The target is the sulfurtransferase complex subunit TusB, from a Candidatus Bathyarchaeota archaeon.

Target sequence: MNILGGVFLTDLLYFVTEKDPACITLASAHKNVDVGICLLQDAVYLGVQRQKDGAFNAAVKSGIPIYAAKRDVNLRGLEKLINSEIKLLDYSEIIDLVIKYNRVINM

Starting nanobody, numbered sequentially along the chain: QVQLVESGGGLVQVGGSLRLSCVVSGSFFDRFTFGWYRQAPGKRREMVADIFGSGFTDYAGSVKGRFTISRDNAKKTSYLQMNNVKPEDTGVYYCRLASDGRYWGQGTQVTVSS

Backbone model:
Amino acid sequence: MNILGGVFLTDLLYFVTEKDPACITLASAHKNVDVGICLLQDAVYLGVQRQKDGAFNAAVKSGIPIYAAKRDVNLRGLEKLINSEIKLLDYSEIIDLVIKYNRVINM
Amino acid sequence: QVQLVESGGGLVQVGGSLRLSCVVSGSFFDRFTFGWYRQAPGKRREMVADIFGSGFTDYAGSVKGRFTISRDNAKKTSYLQMNNVKPEDTGVYYCRLASDGRYWGQGTQVTVSS
Repeated sequence: MNILGGVFLTDLLYFVTEKDPACITLASAHKNVDVGICLLQDAVYLGVQRQKDGAFNAAVKSGIPIYAAKRDVNLRGLEKLINSEIKLLDYSEIIDLVIKYNRVINM
Repeated sequence: QVQLVESGGGLVQVGGSLRLSCVVSGSFFDRFTFGWYRQAPGKRREMVADIFGSGFTDYAGSVKGRFTISRDNAKKTSYLQMNNVKPEDTGVYYCRLASDGRYWGQGTQVTVSS
């Protein structure tokens, strides 16, 4: 395998369970690492479209994929408020996400 | 050992179509995730599309609606159908298989002529 551009090698999936934007900022600070963010529980509030939170928008602009547990969004009535860039997953699909990244960090 | 071989790259006119294939040799499980990535000269390698073992697909915003990823587990193969190609789609396309490690193919060049 010829490695071009020098980027890749480590995939990190952040499970974010608290609605603290600092968690998004920390996950987004990585360089030369393929990062994904999965919002769980109350952290799904971080994905609400009307939020002016710079951390979420900065992560999206950086190309970091953001996922959320569909059940947690639905339980909180956020279906129509959640940012359209967020990919809603059931728990079976979240397991597939763990397989894709193969390293998980809980925040 | 797992190896991935991409094929189907080449020269394509703006607005045209191309289909890339990625065949896995060696150990393969239906649960593994295929990904397609690309790298243009002077740029970082970027995700283009993923397809999970469950069938869930994910696309970069720049290709959504134009590209389609699929898989055939019986043939251990992933496909990337590229429609309505644009000059910014030019680059080397890499297939990735995510499992207990990360496996990459050697890449196939796609060149979109204006």

Every structure and binding outcome here comes from prediction, and none was measured.

The first trial put phenylalanine in place of the binder's Arg31 and tyrosine in place of its Asp50. Modeling suggested looser binding than for the reference (the best design so far, here the starting one). Arg31, in CDR1, had formed a salt bridge with the target's Asp96, and Asp50, in CDR2, had formed another with the target's Lys100. Aromatic rings cannot supply those charges, which may explain why the variant found no reliable placement.

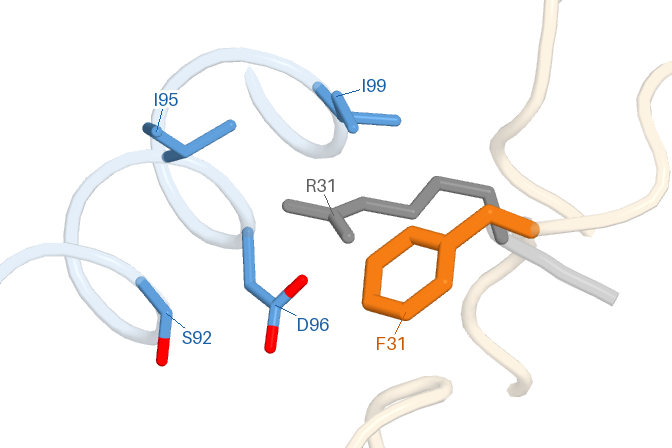
Phenylalanine in place of Arg31, with the old side chain gray, the new one orange, and the target's Ser92, Ile95, Asp96 and Ile99 blue. In every panel, a dashed line is a polar contact in that particular model; the text goes by what most predictions agree on, which may be fewer bonds.

With isoleucine in place of Ser54, arginine in place of Ser99 and asparagine in place of Arg102, predicted binding declined. Ser54 had hydrogen-bonded to the target's Asp96, and Arg102, in CDR3, had paired with the target's Asp11, while Ser99 only grazed the surface. A hydroxyl and a salt bridge disappeared together, and the model was too uncertain to show which mattered.

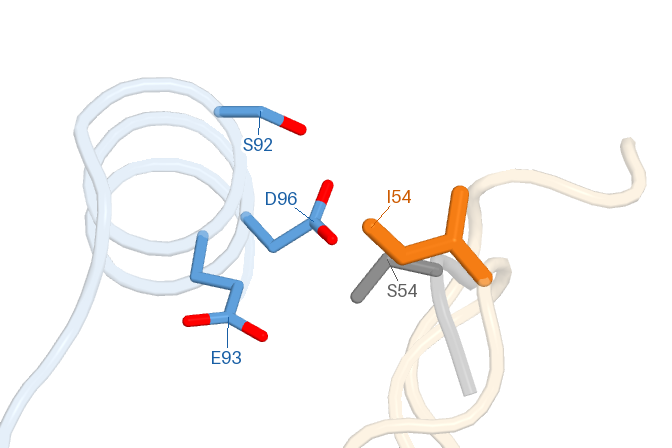
Isoleucine in place of Ser54, overlaid on the reference pose near the target's Ser92, Glu93 and Asp96.

Next came isoleucine in place of Phe52 and asparagine in place of Asp100. Predicted affinity improved, and this became the reference. Phe52 had rested against Asp96, Leu97 and Lys100 on a target helix, whereas the smaller isoleucine met Glu93 and Asp96. The binder's Asn100 made no lasting contact.

The whole nanobody shifted. Its Arg31 reached the target's Ile95, its Gly53 backbone took over hydrogen bonding to Asp96, and its Ser54 turned to Glu93, while its Arg96 lost a salt bridge to Asp11. Removing the ring may have allowed this new seating, though neither replacement was tested alone.

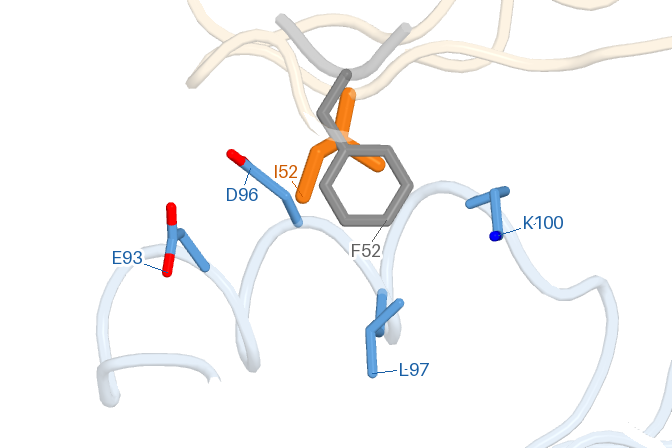
Isoleucine in place of Phe52, beside the target's Glu93, Asp96, Leu97 and Lys100.

For the variant with aspartate in place of Thr33, aspartate in place of Gly53 and tyrosine in place of Phe56, predicted affinity fell sharply. Thr33 had touched the target's Lys100, Gly53 had bonded to its Asp96, and Phe56 had covered its Leu89 and Glu93. No dependable complex emerged. A carboxylate at position 53, so near an acidic stretch of helix, is one plausible cause.

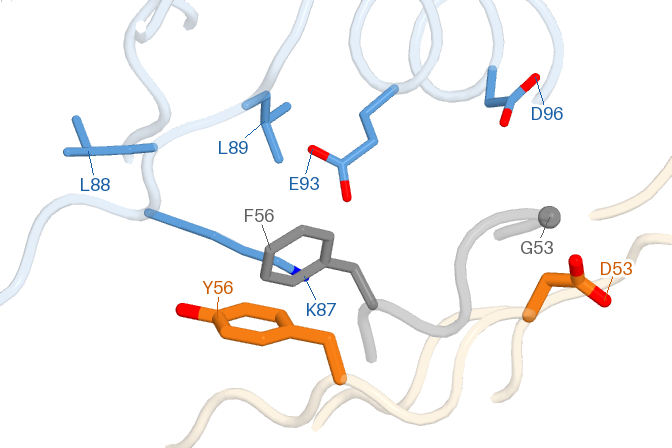
Tyrosine in place of Phe56 and aspartate in place of Gly53, with the target's Lys87, Leu89, Glu93 and Asp96.

Computed affinity turned out lower with tyrosine in place of Thr33 and tryptophan in place of Arg102. The tyrosine kept contact with the target's Lys100. In the reference, Arg102 had hydrogen-bonded to the target's Asn102 and the backbone of its Ile99 and Tyr101, but the tryptophan merely leaned on Asn102. The binder's Arg96 regained its salt bridge and Ser54 bonded to the target's Asp96 again, yet Arg31 lost Ser92 and Ile95, and Gly53 lost its bond. The added bulk seems to have disturbed the fit along the helix.

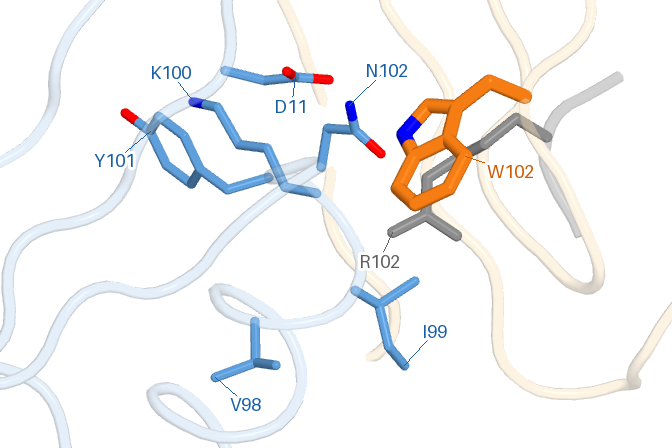
Tryptophan in place of Arg102, with the target's Asp11, Ile99, Lys100, Tyr101 and Asn102.

Modeling of lysine in place of Arg31 and tyrosine in place of Phe32 suggested much looser binding. Phe32 had no regular partner, but Arg31 had hydrogen-bonded to the target's Ser92, lain along Ile95 and Ile99, and paired with Asp96. Lysine keeps the charge but lacks arginine's flat, branched tip. That may be why the placement became uncertain, though the tyrosine could also have altered the loop.

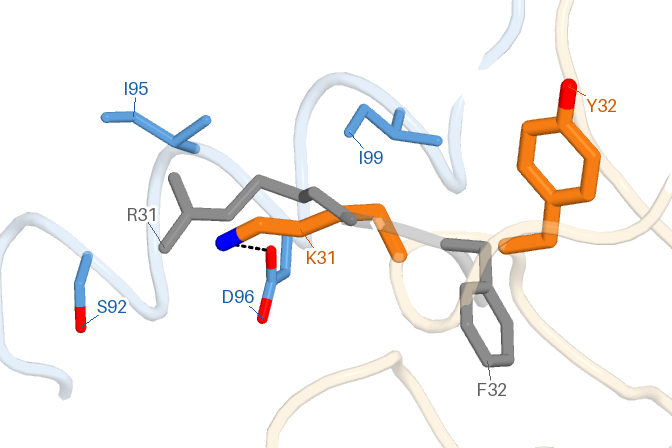
Lysine in place of Arg31 and tyrosine in place of Phe32, near the target's Ser92, Ile95, Asp96 and Ile99.

When alanine was introduced in place of Thr33 and serine in place of Ile52, predicted binding declined steeply. The original side chains had met the target's helix at Lys100 and at Glu93 and Asp96, respectively. Shrinking both probably left too little nonpolar surface against it, and the model settled on no clear arrangement.

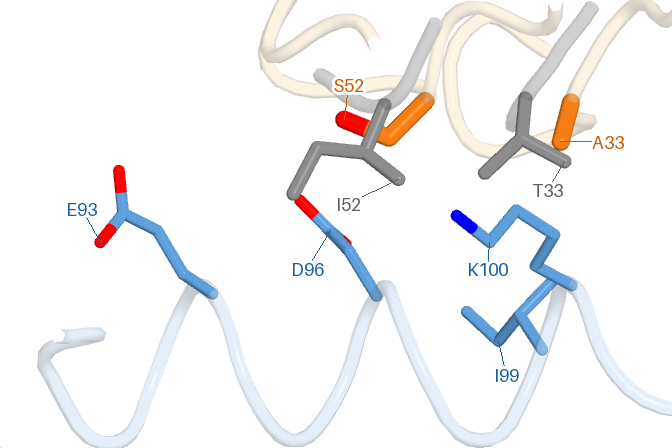
Serine in place of Ile52 and alanine in place of Thr33, with the target's Glu93, Asp96, Ile99 and Lys100.

Another trial tested leucine in place of Ile52 and serine in place of Ala98. Predicted affinity was about the same, so the reference stayed. Leucine kept the target's Asp96 but lost Glu93. Serine preserved alanine's contact with the target's Ile99, and also touched Lys100 and hydrogen-bonded to its backbone. Elsewhere, the binder's Arg45 gained a salt bridge to Asp34, while its Asp58 lost bonds to Tyr67 and Lys100. Gains and losses apparently canceled.

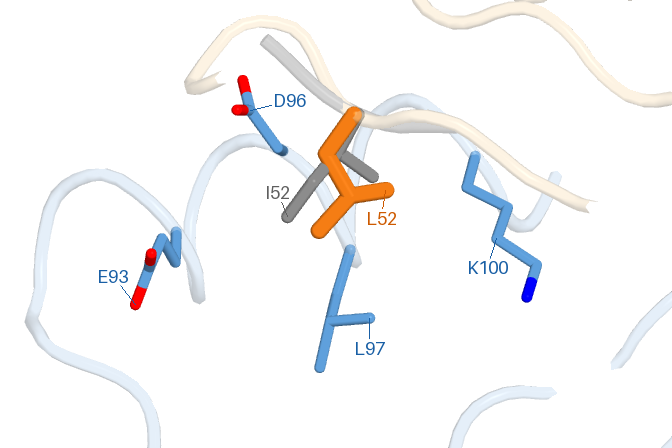
Leucine in place of Ile52, beside the target's Glu93, Asp96, Leu97 and Lys100.

With phenylalanine in place of Ala98 and tryptophan in place of Arg102, predicted affinity fell a long way. Ala98 had sat against the target's Ile99, where a ring may simply not fit, and Arg102's hydrogen bonds near the helix end were given up too. The modeled complex was too uncertain to confirm any crowding.

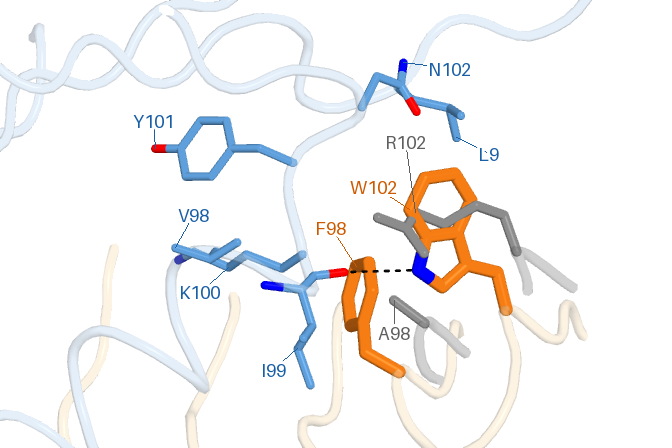
Tryptophan in place of Arg102 and phenylalanine in place of Ala98, with the target's Leu9, Ile99, Lys100 and Asn102.

Computed affinity was much lower with arginine in place of both Ile52 and Ala98. Compact nonpolar residues facing the target's Glu93, Asp96 and Ile99 had become long, charged ones, and no credible docking resulted. Although the nearby acids might seem inviting, arginine's size and the target's neighboring Lys100 could both work against it.

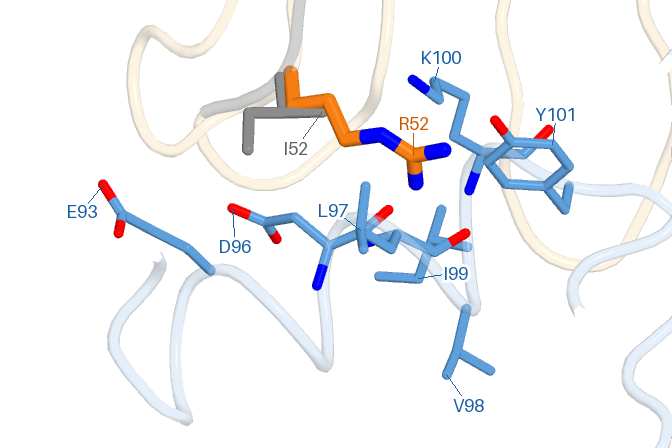
Arginine in place of Ile52, overlaid on the reference pose near the target's Glu93, Asp96, Leu97 and Lys100.

For valine in place of Thr33 and tryptophan in place of Arg102, the model suggested tighter binding, and this variant became the reference. Valine, shaped like threonine but without the hydroxyl, kept the target's Lys100 and added Asp96. Tryptophan gave up arginine's hydrogen bonds, but spread over the target's Leu9, Asp11 and Asn102 and bonded to the Lys100 backbone. The binder's Arg96 traded a bond to Asn102 for a salt bridge to Asp11.

The earlier variant with Tyr33 and the same tryptophan differed only at position 33, so valine was predicted to suit that site better than tyrosine. Its compactness may have let the tryptophan settle more fully.

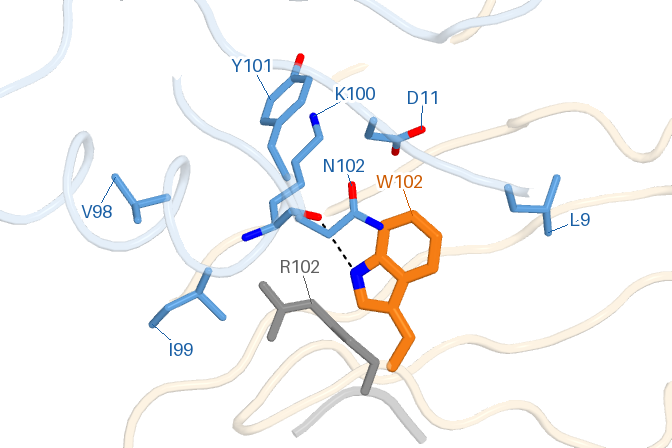
Tryptophan in place of Arg102, with the target's Leu9, Asp11, Lys100 and Asn102.

When lysine went in place of Arg31 and leucine in place of Ala98, predicted binding declined severely, with no trustworthy placement. Both original residues had touched the target's Ile99, and Arg31 had also held Ser92, Ile95 and Asp96. The result fit the idea that position 31 needs more than charge and position 98 has little room, without separating the two.

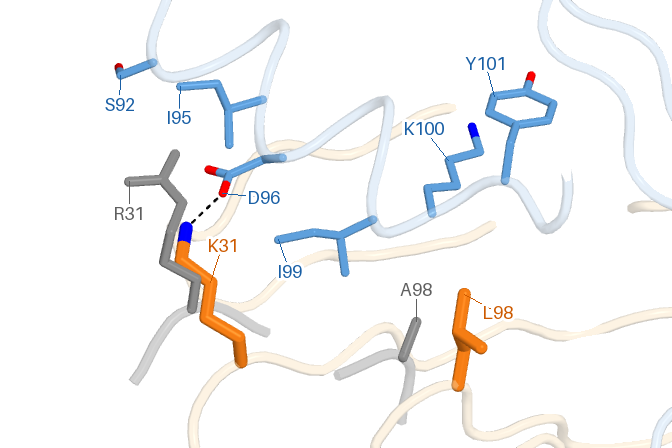
Lysine in place of Arg31 and leucine in place of Ala98, near the target's Ser92, Ile95, Asp96, Ile99 and Lys100.

Then came proline in place of Asp50, isoleucine in place of Arg96 and arginine in place of Ser99. Predicted affinity worsened greatly, and the complex was poorly defined. Ser99 had hardly reached the target, but Asp50 and Arg96 had formed salt bridges with the target's Lys100 and Asp11. Losing both was probably costly, and proline may also have strained the binder's strand.

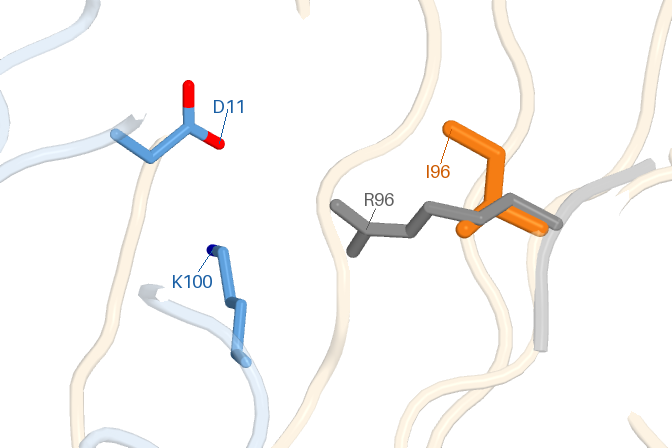
Isoleucine in place of Arg96, overlaid on the reference pose near the target's Asp11 and Lys100.

For the variant with threonine in place of Arg31 and glutamate in place of Phe56, predicted affinity dropped far below the reference. Threonine is too short to reproduce arginine's reach along the target's helix. Phe56 had lain against the target's Lys87 and Leu89, and glutamate, though it might pair with the lysine, offers the leucine little. These remain inferences, since the binder's position was unresolved.

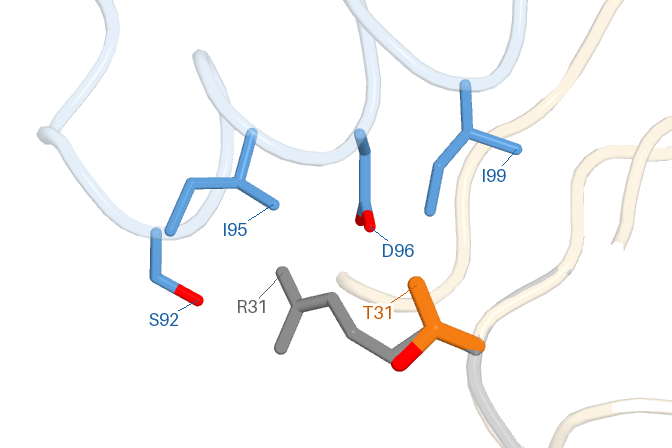
Threonine in place of Arg31, overlaid on the reference pose near the target's Ser92, Ile95, Asp96 and Ile99.

Computed affinity turned out higher with leucine in place of Ile52, valine in place of Asp58 and serine in place of Ala98, and all were carried into a new reference. Leucine added the target's Leu89 to Glu93 and Asp96, and serine touched Lys100 as well as Ile99. Asp58 had hydrogen-bonded to the target's Tyr67 and formed salt bridges with Lys87 and Lys100. Valine simply nestled against Tyr67 and Lys87.

Exposed salt bridges compete with water, so nonpolar contact may have been worth more here, even with the binder's Arg96 now close to the like-charged Lys100. The leucine and serine had been neutral earlier, which points toward Val58, but that comparison lacked Val33 and Trp102.

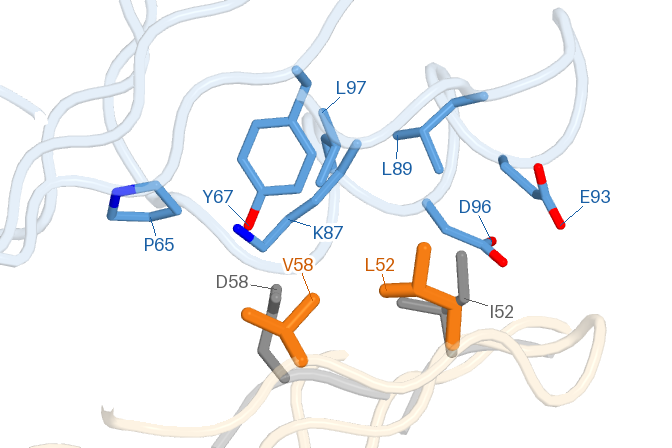
Valine in place of Asp58 and leucine in place of Ile52, with the target's Tyr67, Lys87, Leu89, Glu93 and Asp96.

Modeling suggested that phenylalanine in place of Arg31 and threonine in place of Ser99 loosened binding. The ring kept only the target's Ile99, losing Ser92, Ile95 and the salt bridge to Asp96, and the binder's Leu52 slipped off Glu93. Threonine skimmed the surface just as serine had, making the missing arginine the likelier cause.

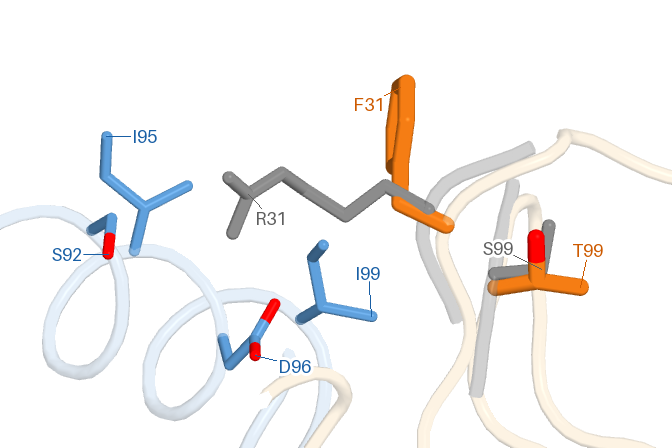
Phenylalanine in place of Arg31 and threonine in place of Ser99, near the target's Ser92, Ile95, Asp96 and Ile99.

With arginine in place of Val33, isoleucine in place of Ser54 and tryptophan in place of Arg96, predicted binding declined drastically. Val33 had fitted against the target's Asp96, Ser54 had hydrogen-bonded to its Glu93, and Arg96 had engaged its Asp11 and Lys100 backbone. Added bulk and lost polar bonds could each explain the absence of a convincing complex.

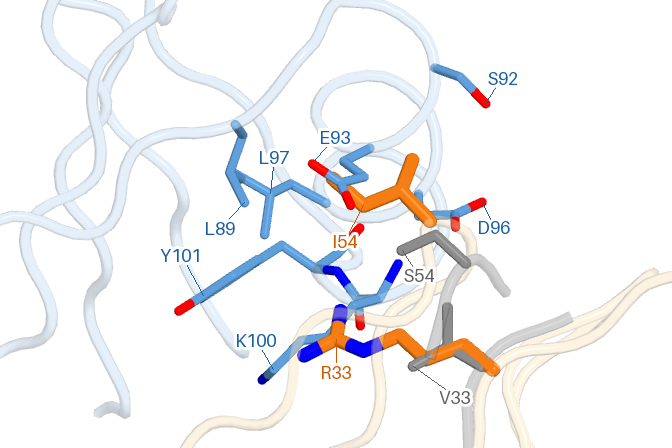
Arginine in place of Val33 and isoleucine in place of Ser54, overlaid on the reference pose near the target's Glu93, Asp96 and Lys100.

The best design overall carried Val33, Leu52, Val58, Ser98, Asn100 and Trp102. It was predicted to bind far better than the start, through a confidently modeled interface.

Final sequence: QVQLVESGGGLVQVGGSLRLSCVVSGSFFDRFVFGWYRQAPGKRREMVADILGSGFTVYAGSVKGRFTISRDNAKKTSYLQMNNVKPEDTGVYYCRLSSNGWYWGQGTQVTVSS

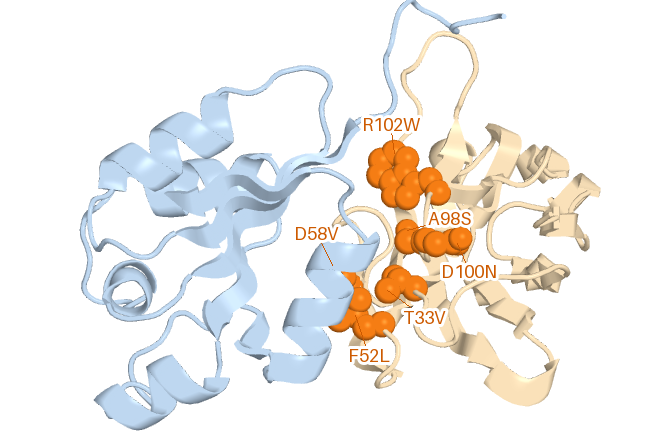
The final complex, with the target pale blue, the binder pale orange, and side chains that differ from the start as orange spheres.

The predictions favor a binder that grips the target's helix from Ser92 to Lys100 with well-placed polar groups: Arg31 at Ser92 and Asp96, Asp50 at Lys100, the Gly53 backbone at Asp96, and Ser54 at Glu93. Farther out, the binder's Arg96 pairs with Asp11 and its framework Arg44 bonds to Asn32.

Around these, the models prefer moderate nonpolar side chains, with valine at binder positions 33 and 58 and leucine or isoleucine at 52, plus a small alanine or serine at 98. Aromatic rings suit the flanks, where Phe56 covers the target's Lys87 and Leu89, and Trp102 and Trp104 meet its Leu9, although Trp102 featured in a gain only alongside Val33.

The predictions argue against replacing Arg31, even with lysine, removing the charges at binder positions 50 and 96, or putting large side chains at 33 and 98. Because replacements always came in groups, these preferences are firmer for combinations than for any single residue.